# A helical minibinder against a Streptomyces carbohydrate-binding module

The starting design is a 69-residue minibinder that rests its second and third helices against the strands and loops of its target, a Streptomyces protein containing a putative carbohydrate-binding module of the kind associated with glycosyl hydrolase family 98. Every structure and outcome here comes from computer prediction, with no laboratory measurement behind it.

Target sequence: MTTLTPIKEEQSSLDIGPQTVNLKSHPLTMYSPCSETTWQLDRKYTSFTAQYGVTDDWDKVPEQFTIWVDGTERLHATKDAGNTPGKVTLDVSNALRITLQTWPCYPYDPGLAVWIDPVLTAK

Starting binder sequence: SSPEEEVEMIYRGLLRRLGFNGSPEKFSDLFFREAQRLLARAPRSERREIYRAARRAWRRYPALLKARQ

Along binder helix 2, P24, S28 and F32 meet the target stretch from W103 to Y108, while R33 and Q36 reach target V61. On helix 3, R44, R47, R48 and R55 pair with target glutamates, Y51 lies across the strands, and W58 touches target Y108. Both helices contact target W103.

Each variant makes one or two swaps in the template, meaning the best design so far, and is judged against it. Residues belong to the binder unless marked as the target's.

## Helix 2 and the start of helix 3

In the computational model, does S28→Y tighten or loosen the complex with the target?

It loosens the modelled complex. S28, on helix 2, sits against target Y106. The variant cannot be placed reliably, so its contacts are unknown, but a tyrosine ring may be too bulky for the space that serine occupies.

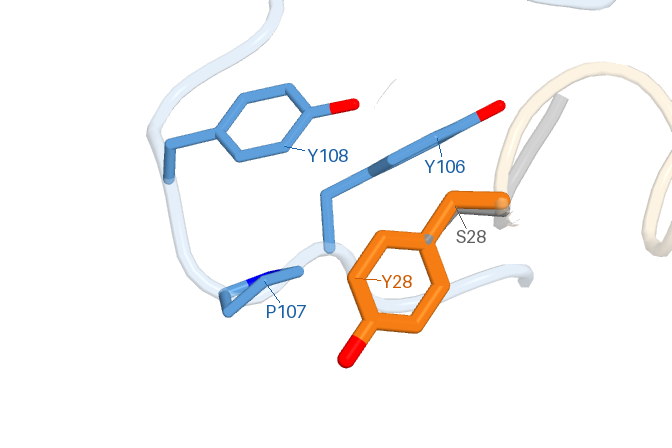
S28→Y is shown with the old side chain in gray, the new one in orange, and target Y106, P107 and Y108 in blue. These views use one predicted model apiece and draw its polar contacts as dashes; some don't hold up in repeat predictions, and the text doesn't count them.

In which direction do R33→P and R44→H together push predicted binding?

Downward. R33 on helix 2 touches target V61, and R44 on helix 3 forms a salt bridge with target E73. Proline tends to disrupt helices, and histidine is shorter than arginine and mostly uncharged. With no dependable structure for the variant, either swap could be responsible.

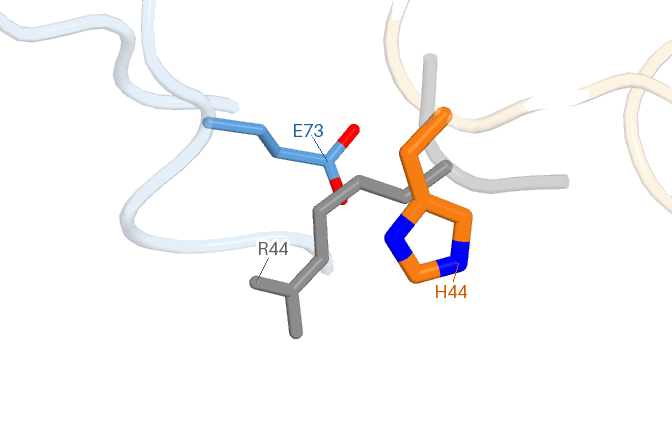
R44→H is shown beside target E73.

## The face of the strands

Is pairing L39→F with Y51→T a good idea or a bad idea for binding?

A bad idea: predicted binding drops sharply. L39 leans on target W103, while Y51 hydrogen-bonds to target Q64, T66 and H76 and lies against target W68, Q101 and W103. The variant's placement is uncertain. Threonine probably cannot span that patch, although the larger ring at position 39 may also contribute.

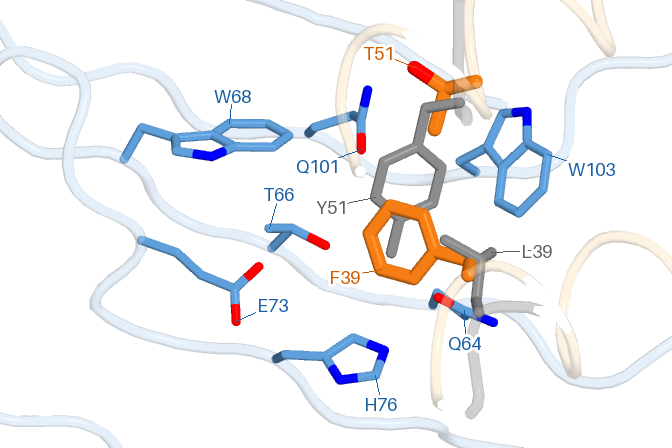
Y51→T and L39→F appear with target Q64, T66, W68, E73, H76, Q101 and W103.

Does R47→Q tighten or loosen the modelled complex?

It loosens it greatly. R47, on helix 3, lies along target E73 and H76 and pairs its charge with the glutamate. No trustworthy arrangement emerges for the variant, but a shorter, neutral glutamine cannot make that salt bridge, which is the likely cost.

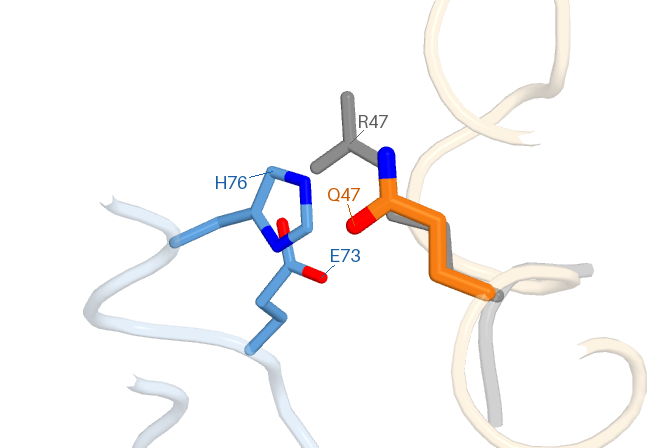
R47→Q is shown near target E73 and H76, with the variant laid onto the template's pose.

Which way does L39→A move predicted binding?

Downward. Leucine reaches from helix 2 to the ring of target W103. The model leaves the variant's position unresolved, but alanine's methyl group presumably covers less of that nonpolar surface.

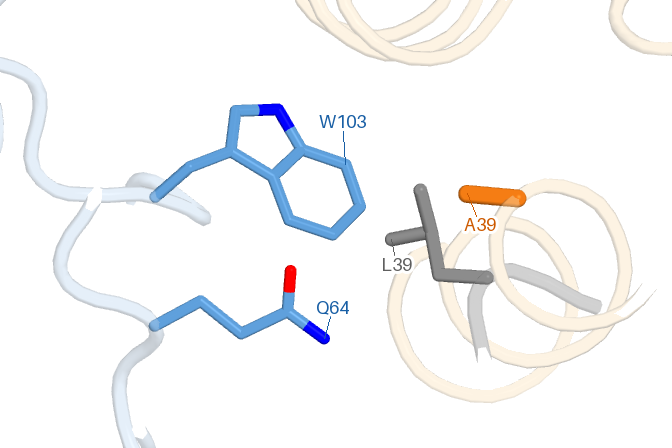
L39→A is shown with target Q64 and W103.

How about R48→M: good or bad for binding?

Bad, with a large fall in predicted affinity. R48, on helix 3, forms a salt bridge with target E36 and rests on target W68. The new contacts cannot be read with confidence. Since methionine offers a long chain without a charge, the result suggests that nonpolar contact alone is insufficient here.

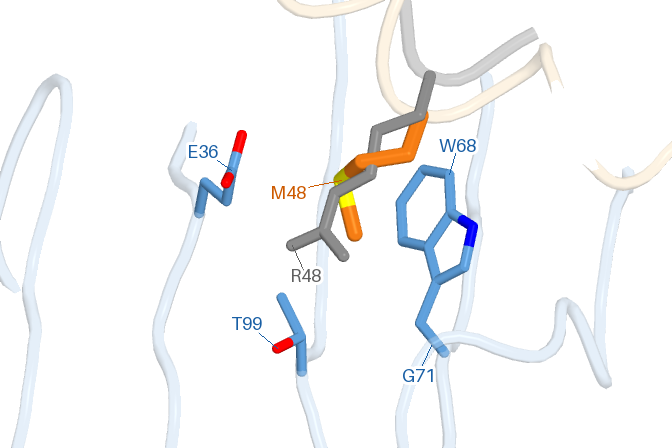
R48→M appears among target E36, W68, G71 and T99.

## Around target Y106

In the model, does S28→A make the complex tighter or looser?

Much tighter, and this variant becomes the template. Alanine touches target Y106 just as serine does. Elsewhere, Q36 gains contact with target Q64, and R55 gains a hydrogen bond to target Q101. A small nonpolar group plausibly suits the aromatic neighbor without tyrosine's bulk, and alanine also favors a helix more than serine does.

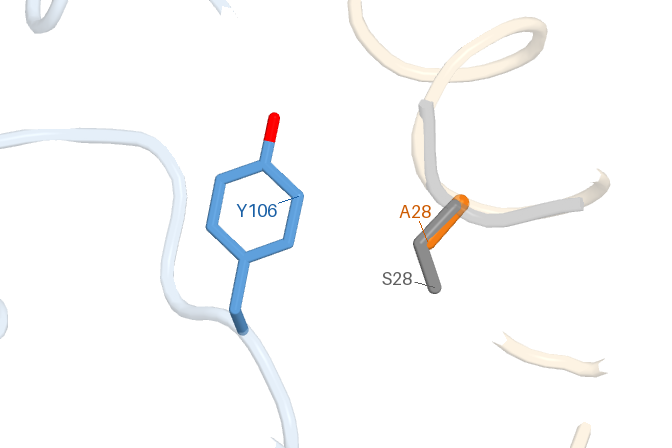
S28→A is shown beside target Y106.

In which direction does D29→R push predicted binding?

Nowhere; it stays about level, and the template keeps D29. On helix 2, aspartate only grazes target V61. Arginine lies against target V61 and Y106, hydrogen-bonds to target Y106 and the backbone of target D59, and forms a salt bridge with target D109. A28 also reaches target Y108. Losses elsewhere may offset these gains, including the hydrogen bonds from Y51 to target Q64 and from R55 to target Q101.

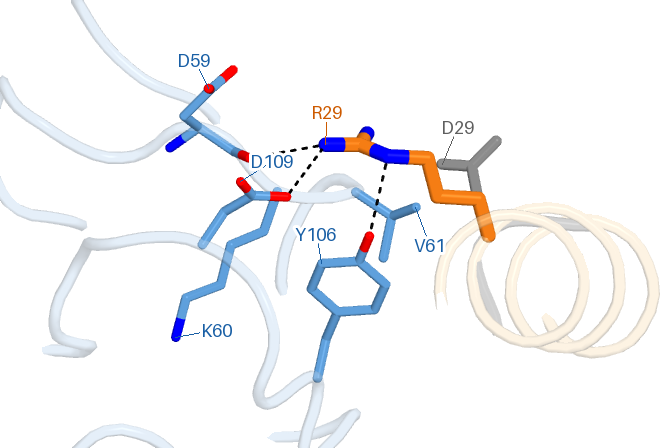
D29→R appears with target D59, K60, V61, Y106 and D109.

## Around target W103

Is A35→V a good or a bad idea for binding?

A good idea: predicted affinity rises, and V35 joins A28 in the template. Both side chains meet target W103 from helix 2, and the larger valine may fit against the ring more fully. The contacts alone do not explain the gain, since P24 loses its contact with target Y108 and L39 eases away from target W103.

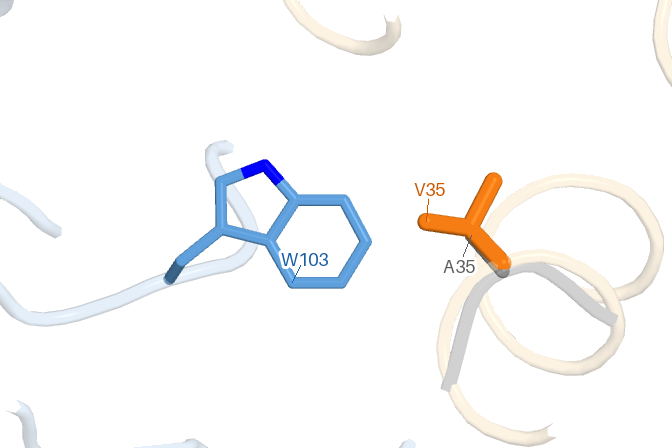
A35→V is shown against target W103.

Do Q36→M and W58→M together tighten or loosen the modelled complex?

They loosen it. Q36 hydrogen-bonds to the backbone of target P62 and touches target Q64 and W103. M36 meets target V61 and W103 but cannot donate that bond. On helix 3, W58 rests on target P107, whereas M58 finds no lasting contact. Either loss could matter.

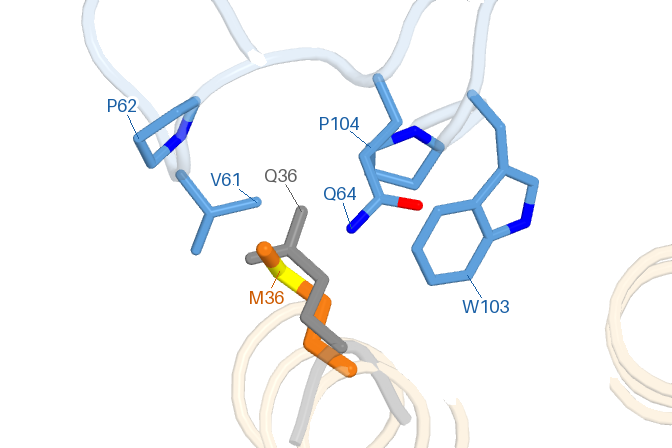
Q36→M appears with target V61, P62, Q64, W103 and P104.

Where does L39→T send predicted binding?

Steeply downward. In this template, leucine only brushes target Q64 and W103. Threonine adds a hydrogen bond to target Q64, and helix 2 gains contacts with target Y106 and Y108, so the contacts do not account for the drop. Leucine's nonpolar bulk and stronger preference for helices may be what is missing.

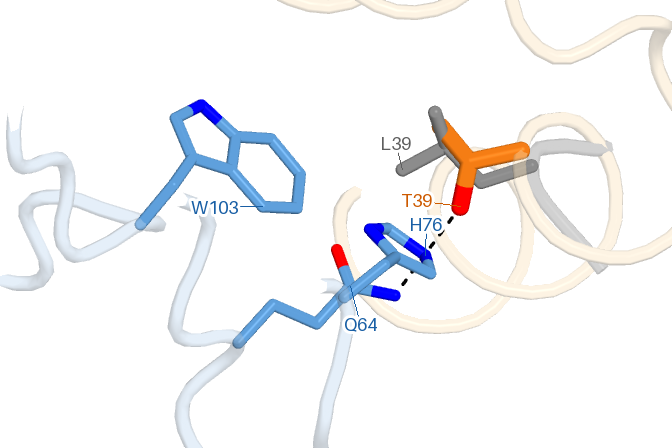
L39→T is shown with target Q64, H76 and W103.

## The acidic patch at target E10 and E36

Is R48→K good or bad for binding?

Bad; predicted binding drops. Lysine keeps the contact with target W68 but loses the salt bridge to target E36, while Q36 picks up target V61. Taken with the methionine variant, this suggests that the site needs arginine's reach and broad charged tip as well as a positive charge.

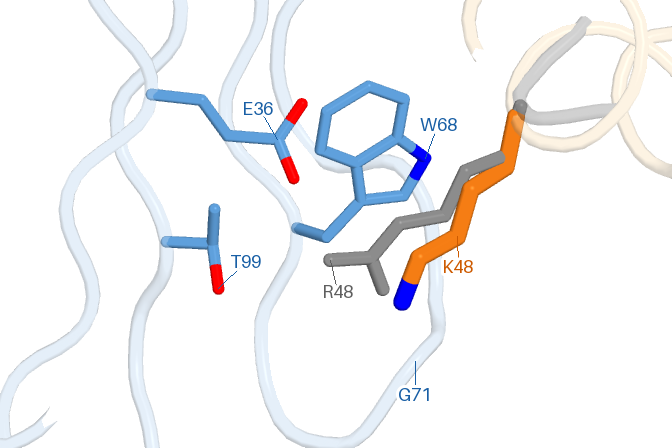
R48→K appears among target E36, W68, G71 and T99.

Does R52→Y tighten or loosen the computed complex?

It loosens it. R52, on helix 3, forms salt bridges with target E10 and E36, despite lying near the like charge of target K8. Tyrosine touches and hydrogen-bonds to target E36, but those bridges disappear, as does the one from R48 to target E36. The lost charge pairing probably outweighs gains such as a hydrogen bond from R55 to target Q11.

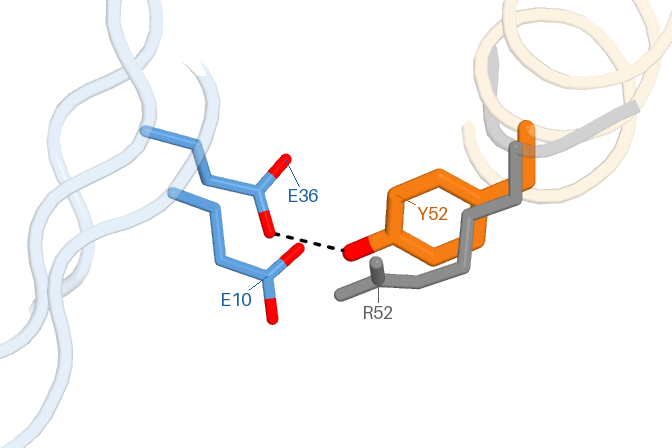
R52→Y is shown with target E10 and E36.

## The loops and neighboring strands

In which direction do D29→R and P62→R together push predicted binding?

Upward, and both enter the template. Here D29 already hydrogen-bonds to target Y106. Arginine keeps such a bond, settles against target V61 and Y106, and pairs with target D109. A28 gains target Y108, and L39 regains target W103. Binder position 62 has no stable target contact before or after, though replacing proline might steady helix 3. D29→R alone makes little difference in the earlier template without V35, so neither swap can take sole credit.

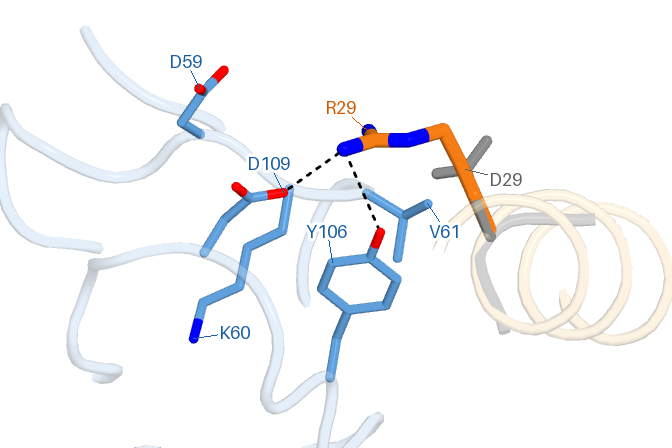
D29→R is shown among target D59, K60, V61, Y106 and D109.

What about Q36→L with Y51→H: good idea or bad?

Bad, as predicted affinity falls a long way. L36 touches target V61, P62 and W103 but gives up glutamine's hydrogen bond to the target backbone. H51 keeps target W68, Q101 and W103 while losing target Q64 and H76. R47 and R55 lose hydrogen bonds too. The polar network appears to suffer, though the two swaps' shares cannot be separated.

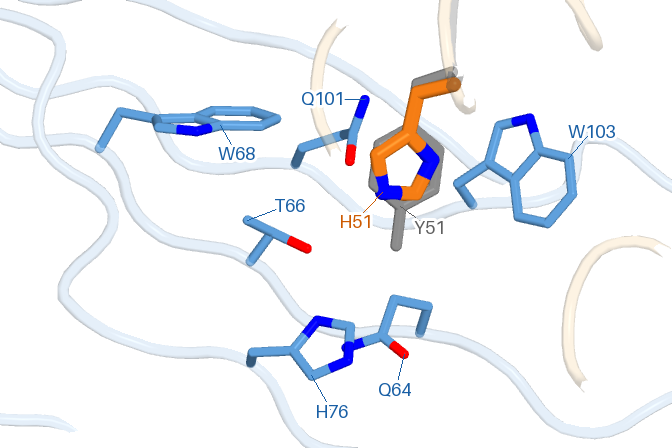
Y51→H appears with target Q64, T66, W68, H76, Q101 and W103.

In the model, does W58→I tighten or loosen the complex?

It loosens it greatly. Tryptophan lies against target P107 and Y108, whereas isoleucine makes no persistent contact. A28 also loses target Y108, and R29 loses target V61. Like methionine, isoleucine seems unable to replace the broad ring that reaches this loop.

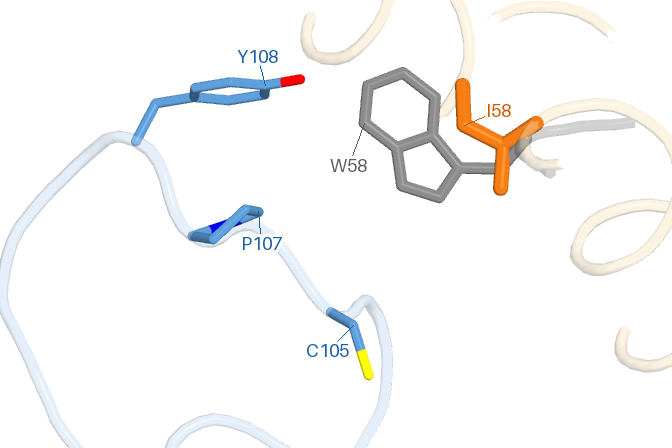
W58→I is shown with target C105, P107 and Y108.

Which way do E25→L and A28→I together move predicted binding?

Far downward. On helix 2, E25 touches target Y108, and A28 sits against target Y106 and Y108. The variant has no reliable placement. Crowding at position 28 would agree with the tyrosine result, but the swap at position 25 may also contribute.

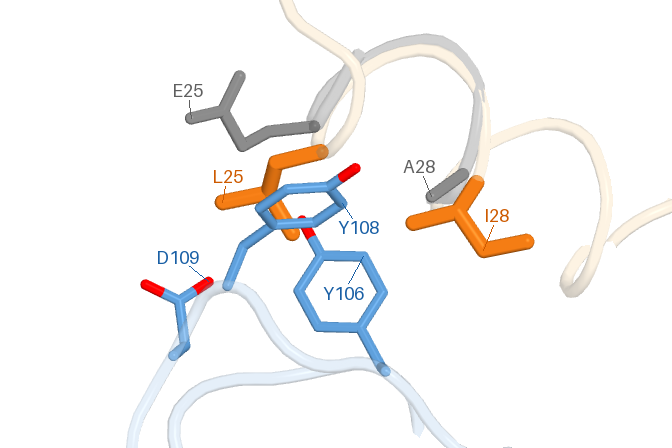
E25→L and A28→I appear near target Y106, Y108 and D109, with the variant laid onto the template's pose.

Is L39→H a good or a bad idea for binding?

A bad idea: expected binding drops sharply. Leucine contacts target W103 in this template, and where histidine would sit is uncertain. Along with alanine and threonine, this result suggests a preference for a sizeable nonpolar side chain.

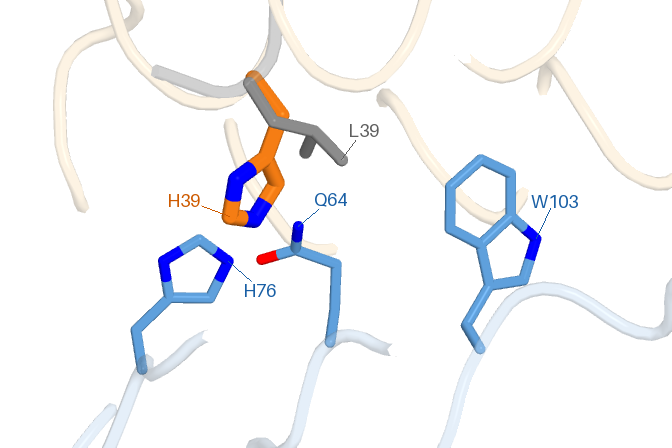
L39→H is shown near target Q64, H76 and W103, with the variant overlaid on the template's pose.

## The whole interface

The best design carries S28→A, D29→R, A35→V and P62→R. Its predicted binding is far better than the starting design's, and its interface is modelled with confidence.

Final binder sequence: SSPEEEVEMIYRGLLRRLGFNGSPEKFARLFFREVQRLLARAPRSERREIYRAARRAWRRYRALLKARQ

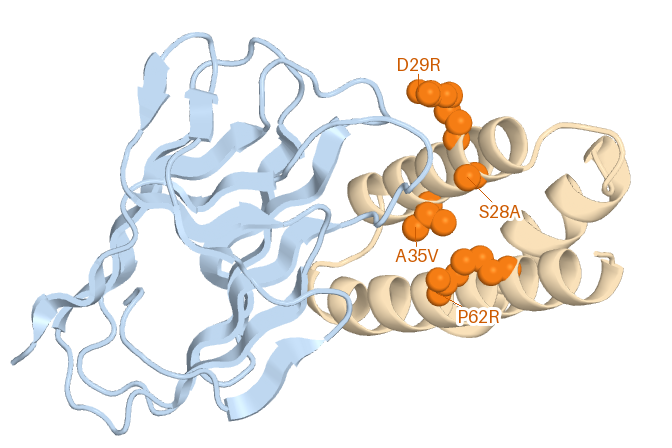
The final complex shows the target in pale blue and the binder in pale orange, with side chains that differ from the start as orange spheres.

On helix 2, the predictions favor nonpolar side chains sized to the target's aromatic surface: a small alanine at 28 against target Y106 and Y108, and valine at 35 and leucine at 39 against target W103. F32 spans target W103 to Y106, though no variant tests it. Arginine at 29, facing target D109, is favored in combination with arginine at 62 on helix 3.

On helix 3, they favor arginines opposite the target's glutamates, with R47 facing target E73 and R48 and R52 serving the patch at target E10 and E36. They also favor tryptophan at 58, beside target P107 and Y108. R44, Y51 and helix 2's Q36 look worth keeping, although the evidence comes from paired swaps, and the case for R55 rests on its contacts alone.

The predictions argue against bulk at 28, small or polar residues at 39, neutral replacements for the arginines at 47, 48 and 52, even lysine at 48, and a smaller, nonaromatic side chain at 58.